Biochemist: How does a binder cover a patch of aromatic and small nonpolar side chains while satisfying the lysines, arginines and aspartates around it? That is the problem posed by our target, a STAS domain-containing protein from Rhodospirillales.

The target sequence is: MQAAERTYPVDVPGVGHFVFRKRLIRDQIRIQAEAVRITGGPTDDPDLKDISLAMATLIVLIKEAPAGWNVEYLDPLDRDVSAELWKVFGALRVAEDRFRGGA

The starting minibinder, 90 residues long, is: SLLAELERIANGSFSREDMRRLMRVLYEYLNRLHASSGSGSRRARELIDELISVSGRIQFKLDFGESTDEEIKRDIRSLVRLFREYLRAQ

In silico complex, binder last:
């Protein structure tokens, strides 16, 4: 019971099988720190801010990913890679909304 | 139909809560299409991938609250155009 409530297994089309962890309050702090680390400081580029926040969320919440898939080594300026990032992020949000209980 | 609901939202008002629910339904539908697309054209498979990506970006915009409703509607209009293109590529 508790293990099932802590993780969300998701198949992401064209990417593979992921396991996400349930978001906790301490994870929000880690996500903020990772987003700042990824940008290396303040940025005025809104697309880079969005991508870095999405990347940070995945770094913190992905427990398992397909072999060879690692969000930290993706080139965020490659259009094919950023489309894959959004596909994985969308899968996480669908799982989280279903689990939140307000849906 | 799902396309009709997206068109209605694109041309009218929406609640963000209803949009999250609709994006969840859409994502699940697109996953089924992707799983069954092996006999479809290359263009149809490419359109399904693009639809999944755009829906993920919309979900990001709904979560972080920085985007206006009009910015989100532009993305929804893009979904509608891509979805129609997918249906024509069948």
């Amino acid at each position: 019971m508790q293990a099932a409530e802590r993780t969300y297994p998701v198949d992401v089309p064209g990417v593979g099988h992921f396991v996400f962890r349930k978001r906790l309050i301490r994870d929000q702090i880690r996500i903020q720190a990772e987003a700042v680390r990824i940008t290396g400081g303040p940025t005025d580029d809104p697309d880079l801010k969005d991508i870095s926040l999405a990347m940070a969320t995945l770094i913190v919440l992905i427990k398992e990913a397909p072999a060879g898939w690692n969000v930290e080594y993706l080139d965020p300026l490659d259009r094919d890679v950023s489309a894959e990032l959004w596909k994985v992020f969308g899968a996480l949000r669908v799982a989280e909304d279903r689990f939140r209980g307000g849906a | 139909s799902l396309l009709a609901e997206l068109e209605r939202i694109a041309n009218g008002s929406f609640s963000r809560e209803d949009m999250r629910r609709l994006m969840r339904v859409l994502y699940e539908y697109l996953n089924r299409l992707h799983a069954s697309s092996g006999s479809g054209s290359r263009r149809a498979r490419e359109l399904i991938d693009e639809l999944i990506s755009v829906s993920g970006r919309i979900q990001f915009k709904l979560d972080f609250g920085e985007s206006t409703d009009e910015e989100i509607k532009r993305d929804i209009r893009s979904l509608v155009r891509l979805f129609r293109e997918y249906l024509r590529a069948q």

Structural biologist: Every structure and effect on binding here is a computed prediction, presumably reasonable but not measured. We compare each mutant of the binder with the baseline, the best design up to that point.

Biochemist: Take Y27W with F60Y. Binder Y27 rests on target G90, A91 and V94, while F60 sits among target D50, L53, A54, W86 and F89. Does predicted binding get worse or better?

Structural biologist: Worse, the prediction suggests, so we keep the starting design. The mutant has no reliable placement on the target. Both replacements add bulk, perhaps more than one of these surfaces accommodates.

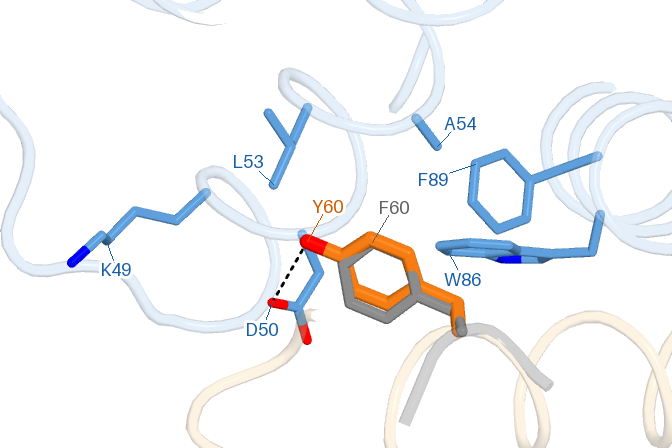
F60Y among target D50, L53, W86 and F89, with the old side chain gray, the new one orange and target residues blue. Each close-up shows one of several predicted models, with close polar atoms joined by dashes; the text follows the consensus of the predictions, so the two can differ.

Biochemist: Binder E28 forms a salt bridge with target R98, and F64, in a loop, touches target L53 and F89. How does E28K with F64Y rank against the baseline?

Structural biologist: They look equivalent in predicted binding, so neither replacement stays. K28 loses the bridge. Y64 keeps its neighbours and hydrogen-bonds to target T57, and binder H34 bonds to the backbone of target G14. Gains and losses may cancel.

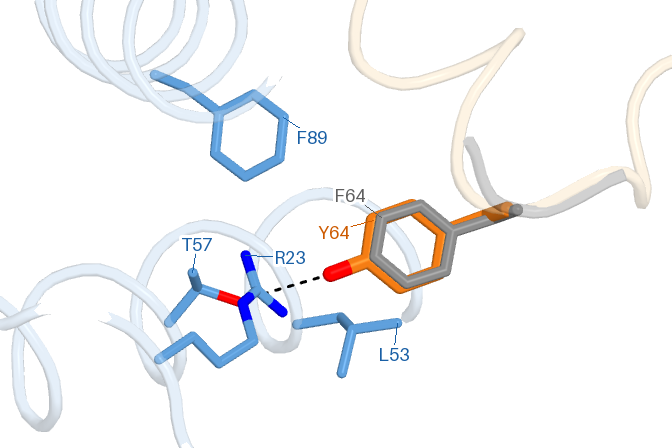
F64Y beside target L53, T57 and F89.

Biochemist: Now S53P, R57F and F64M. In helix 3, S53 hydrogen-bonds to the backbone of target A83 and R57 lies against target W86; F64 meets target L53 and F89. Is computed binding up, down or flat?

Structural biologist: Flat, as modelled, and the baseline stands. F57 and M64 keep the old partners, suggesting that nonpolar substitutes can serve. P53 touches target A83 and K87 without the hydrogen bond, and binder D49 loses its salt bridge to K87.

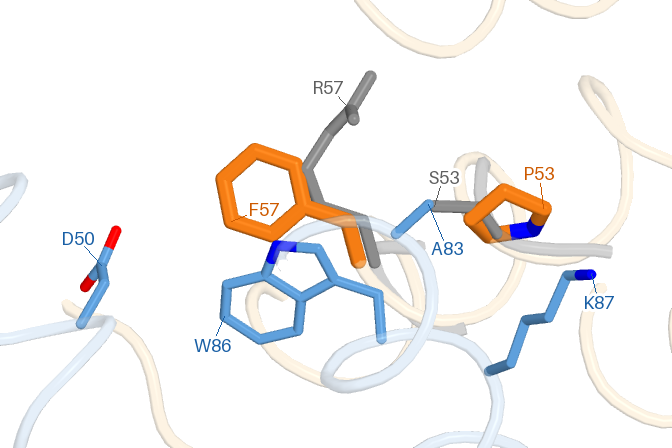
S53P and R57F with target A83, W86 and K87.

Biochemist: Y27 covers target G90, A91 and V94, and G56 in helix 3 just grazes target W86, F89 and G90. Is Y27L with G56I expected to strengthen binding?

Structural biologist: No, predicted binding weakens greatly, and no dependable complex emerges. Glycine may let the helix approach where isoleucine cannot fit, although losing the tyrosine ring could also matter.

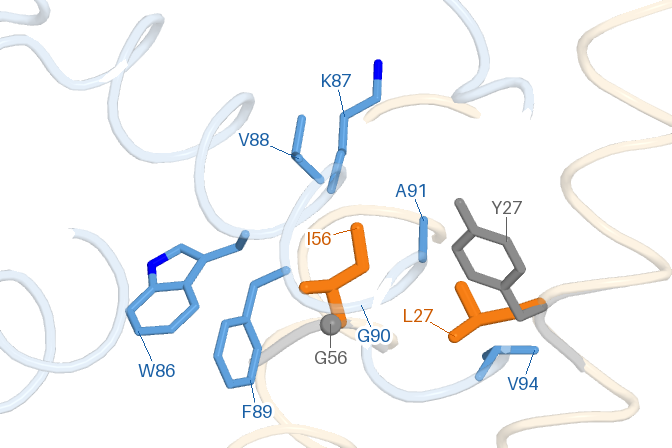
G56I and Y27L laid onto the baseline's pose, near target W86, F89, G90 and V94.

Biochemist: Next come N11Q and F64N. N11 in helix 1 has no steady partner, and F64 leans on target L53 and F89. True or false: this mutant is expected to bind less tightly.

Structural biologist: False; it is predicted to bind more tightly and becomes the baseline. Q11 stays off the target and N64 only brushes target D50, so the contacts don't explain the gain. They do suggest that a ring at 64 is dispensable.

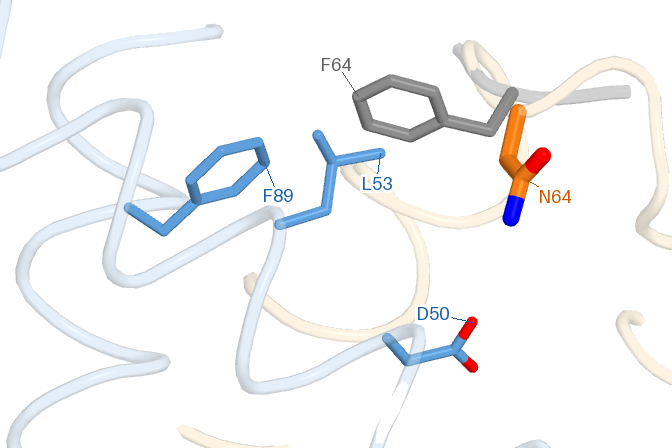
F64N near target D50, L53 and F89.

Biochemist: R20 in helix 2 scarcely reaches target D97, while loop residue E66 pairs with target K49. Is modelled binding worse or better with R20K and E66K?

Structural biologist: Worse, by the prediction, so both are dropped. K20 keeps the faint contact, but K66 loses the salt bridge. Putting a positive charge where an acid faced lysine is the likelier cause.

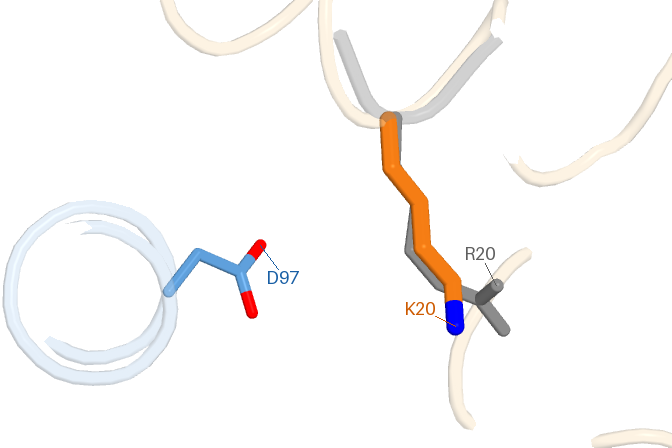
R20K beside target D97.

Biochemist: Rank Y27H, S53A and D63E together against the baseline. Y27 touches target G90, A91 and V94, S53 bonds to target A83, and D63 in helix 3 pairs with target R93.

Structural biologist: Neither is predicted to be stronger, so the baseline holds. H27 keeps A91 and V94, A53 touches A83 without the hydrogen bond, and E63 keeps the bridge while also lying against R93. That added packing may offset small losses.

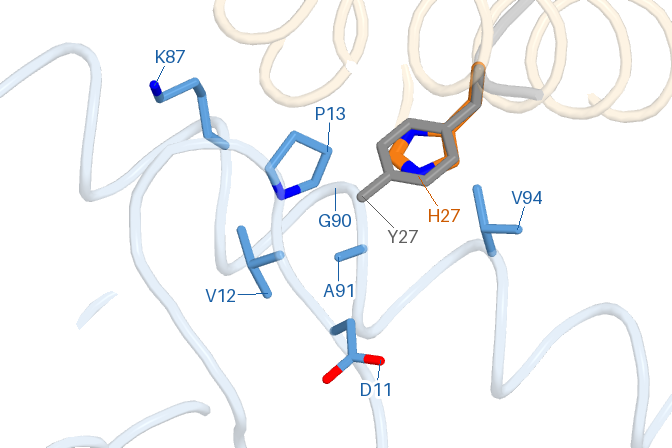
Y27H with target G90, A91 and V94.

Biochemist: R24 in helix 2 touches target V94 and forms a salt bridge with target D97; S53 has its bond to target A83. Up, down or flat after R24Y and S53P?

Structural biologist: Down, as computed. Y24 rests on D97 and P53 on A83, with both polar links gone. Their combined loss may hurt, or tyrosine may fit poorly. Proline can strain a helix, though it is tolerated here in an earlier mutant.

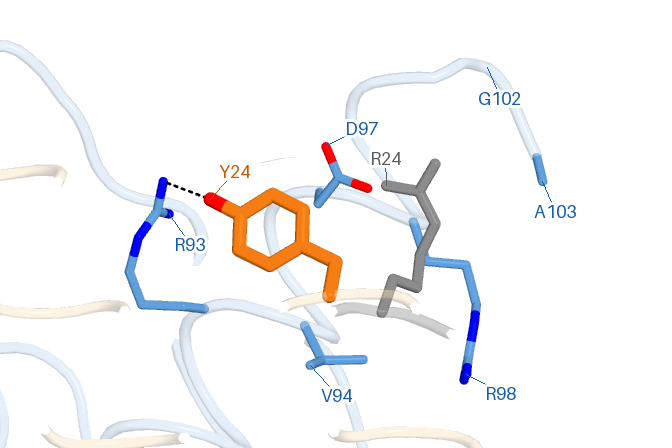
R24Y near target V94, D97 and R98.

Biochemist: Do R20L, R57S and Q59E bring stronger predicted binding? R20 skims target D97, R57 lies on target W86, and Q59 in helix 3 lies on target R93.

Structural biologist: No, binding is expected to weaken sharply, and the binder's placement becomes uncertain. Serine may be too short to cover W86, but I can't separate that from the other replacements.

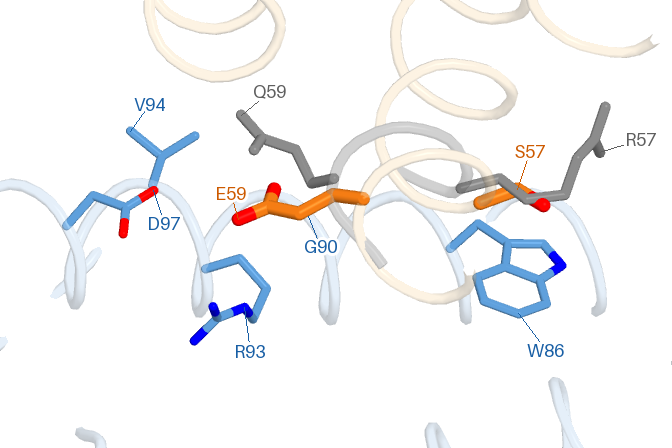
Q59E and R57S with target W86 and R93.

Biochemist: Consider R24V with E28W, both in helix 2. R24 touches target V94 and pairs with target D97, and E28 pairs with target R98. True or false: predicted binding is less tight.

Structural biologist: False; modelled binding is tighter, and both carry forward. V24 sits against D97 and W28 against V94, while binder R20 comes near the like charge of target R100. Covering the nonpolar V94 plausibly outweighs the lost salt bridges, which are often worth little when exposed to water.

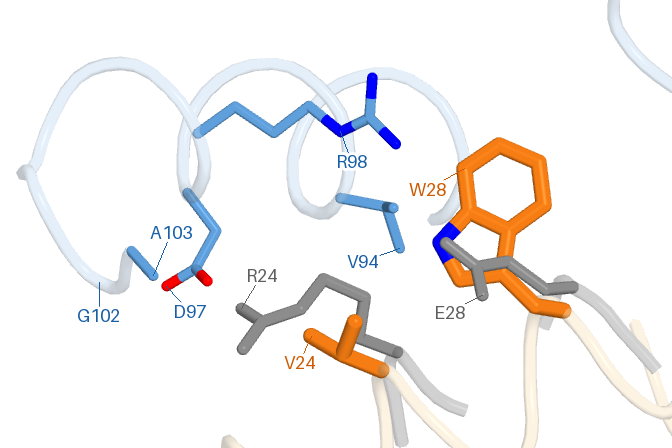
R24V and E28W facing target V94, D97 and R98.

Biochemist: Loop residue G40 has no lasting target contact, and I52 in helix 3 meets target P13 and K87. Worse or better with G40K and I52L?

Structural biologist: Better, according to the prediction, making this the baseline. K40 finds no partner, and L52 keeps the same ones. Binder H34 gains a hydrogen bond to the backbone of target G14, and R20 no longer crowds target R100. Leucine's different branching may help the helices settle, though the replacements aren't tested apart.

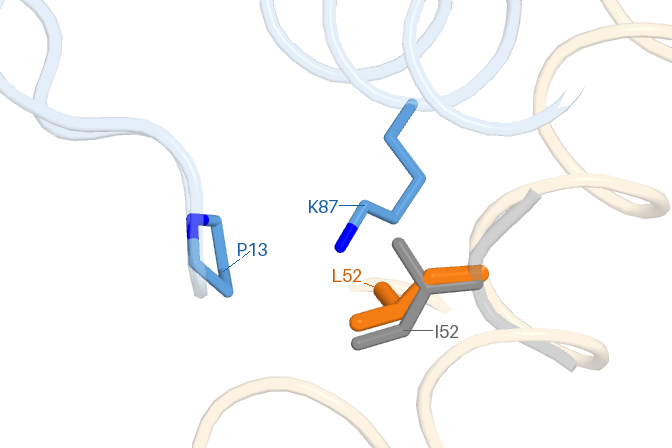
I52L with target P13 and K87.

Biochemist: Which is predicted to bind more strongly, the baseline or a mutant with N31H, L52F and G56D? N31 in helix 2 grazes target P13, L52 contacts target P13 and K87, and G56 skims target W86, F89 and G90.

Structural biologist: The baseline, by a wide predicted margin. The mutant has no trustworthy bound arrangement. Aspartate may force a charge into a tight nonpolar space, and the new rings may crowd P13.

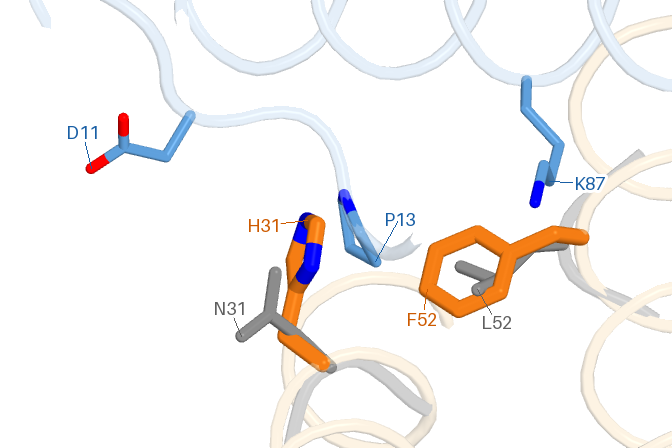
N31H and L52F laid onto the baseline's pose, near target D11, P13 and K87.

Biochemist: D18 in helix 2 makes no steady contact, and Q59 rests on target R93. After D18E and Q59L, is modelled binding up, down or flat?

Structural biologist: Flat in the prediction, so neither is kept. E18 remains uninvolved, and L59 still rests on R93. That contact probably depends more on the side chain's carbons than on its amide.

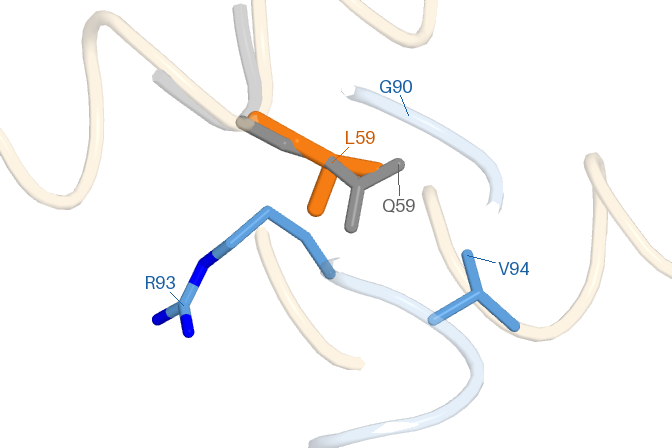
Q59L beside target G90, R93 and V94.

Biochemist: Are H34L, R57L and F60M expected to strengthen binding? H34 in helix 2 touches target P13 and bonds to target G14, R57 covers target W86, and F60 nestles among target D50, L53, A54, W86 and F89.

Structural biologist: No, computed binding falls steeply. The packing partners remain, but L34 cannot make the hydrogen bond, and binder S53 loses its own to target A83. Flexible methionine may also be a poor substitute for a flat ring among aromatic neighbours.

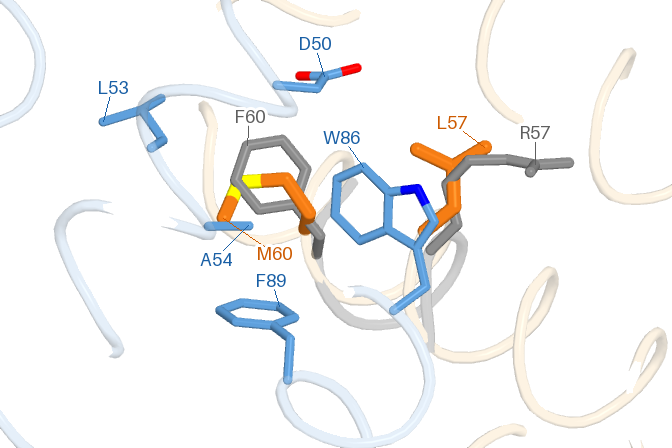
F60M and R57L with target L53, W86 and F89.

Biochemist: With H34 against target P13 and bonded to target G14, and D63 paired with target R93, take H34F and D63N. True or false: the mutant is expected to bind less tightly.

Structural biologist: True, as predicted here, and the baseline stays. F34 touches P13 and G14 with no hydrogen bond. N63 hydrogen-bonds to target R93 and R100, and binder D49 gains packing against target K87. These gains apparently fail to repay the lost backbone bond, the lost charge, or both.

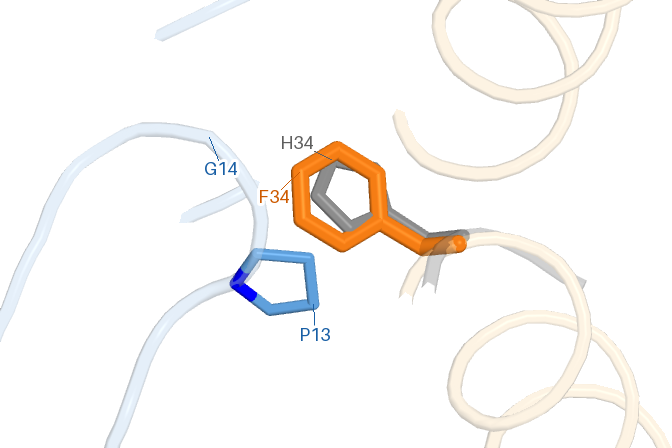
H34F beside target P13 and G14.

Biochemist: In helix 3, L51 and L62 have no regular target partners, and D63 pairs with target R93. Do L51Q, L62V and D63E make predicted binding worse or better?

Structural biologist: Better, as modelled, and all three are kept. E63 bridges to both target R93 and R100. Binder R20 pairs with target D97 and lies against R100 despite their like charges, while F60 loses target A54. The wider charge network may help, but D63E also appears in an earlier mutant with no gain, so its companions may matter.

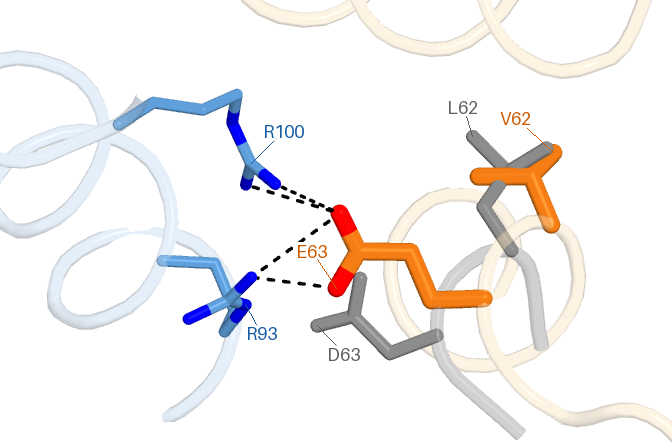
D63E and L62V with target R93 and R100.

Biochemist: Rank Y27H with F60I against that baseline. Y27 now contacts target A91 and V94, and F60 contacts target D50, L53, W86 and F89.

Structural biologist: The baseline is predicted to bind far more strongly. I60 keeps those neighbours and adds target A54, but the binder shifts, leaving H27 on target G90. Binder N31 and H34 bond to target K87, D49 loses its bridge there, and H34 and L52 leave target P13. Since Y27H is tolerated in another combination, I suspect that branched isoleucine fits the aromatic site poorly.

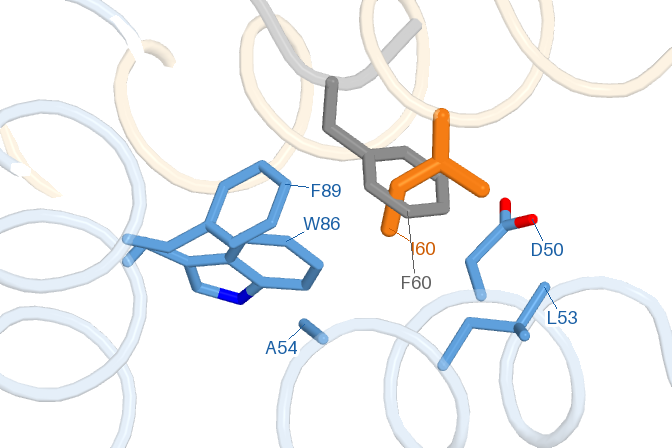
F60I among target D50, L53, A54, W86 and F89.

Biochemist: Y27 lies on target A91 and V94, Q59 touches target R93, and E63 pairs with target R93 and R100. Up, down or flat with Y27A, Q59N and E63D?

Structural biologist: Far down, in the prediction. N59 and D63 preserve their partners. A27 touches only V94, binder V24 and W28 lose contact with that valine, and R20 loses its bridge to target D97. The tyrosine ring may well support this whole stretch of helix 2.

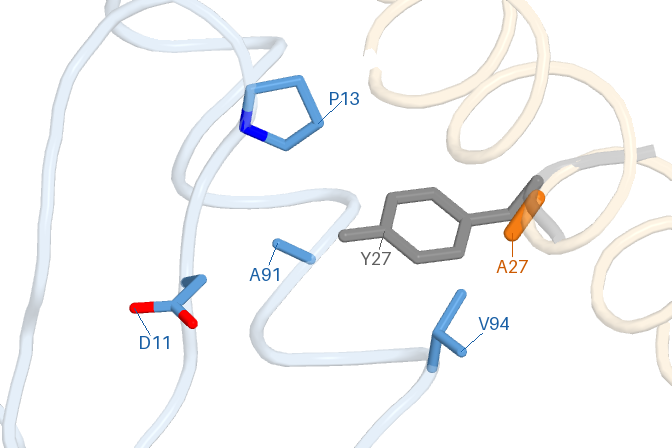
Y27A near target P13, A91 and V94.

Biochemist: Which design comes out best overall?

Structural biologist: The one carrying N11Q, R24V, E28W, G40K, L51Q, I52L, L62V, D63E and F64N. It is predicted to bind far better than the start, with a confidently modelled interface.

Its sequence is: SLLAELERIAQGSFSREDMRRLMVVLYWYLNRLHASSGSKSRRARELIDEQLSVSGRIQFKVENGESTDEEIKRDIRSLVRLFREYLRAQ

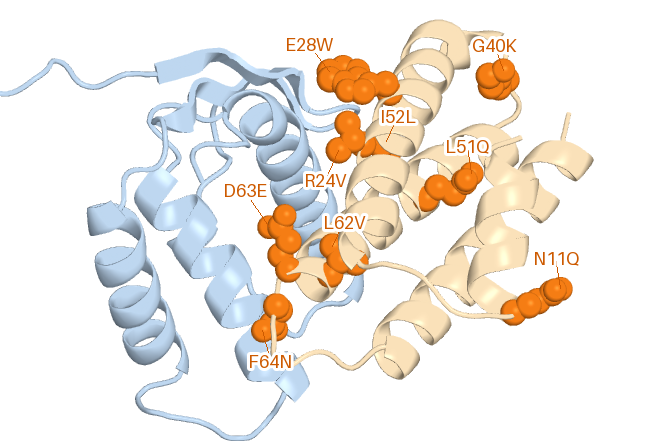
The final complex, with the target pale blue, the binder pale orange and side chains that differ from the start as orange spheres.

Biochemist: So what does this target want from a binder?

Structural biologist: The predictions favor two nonpolar anchors: phenylalanine at binder position 60 against target L53, W86 and F89, and a ring at 27, flanked by V24 and W28, over target V94. Supporting them are L52 on target P13 and K87, and a sizeable side chain at 57 over target W86.

Around these, they favor H34 bonding to the backbone of target G14, N64 bonding to target D50, and complementary charges: binder D49, E63 and E66 facing target K87, the R93 and R100 pair, and K49, respectively, and binder R20 facing target D97. Binder positions 53 and 59 seem more forgiving.

Because the replacements come in groups, the warnings are inferences. The predictions favor keeping glycine at 56, and avoiding a nonaromatic residue at 27 or 60, a purely nonpolar one at 34, or the loss of the acids at 63 and 66.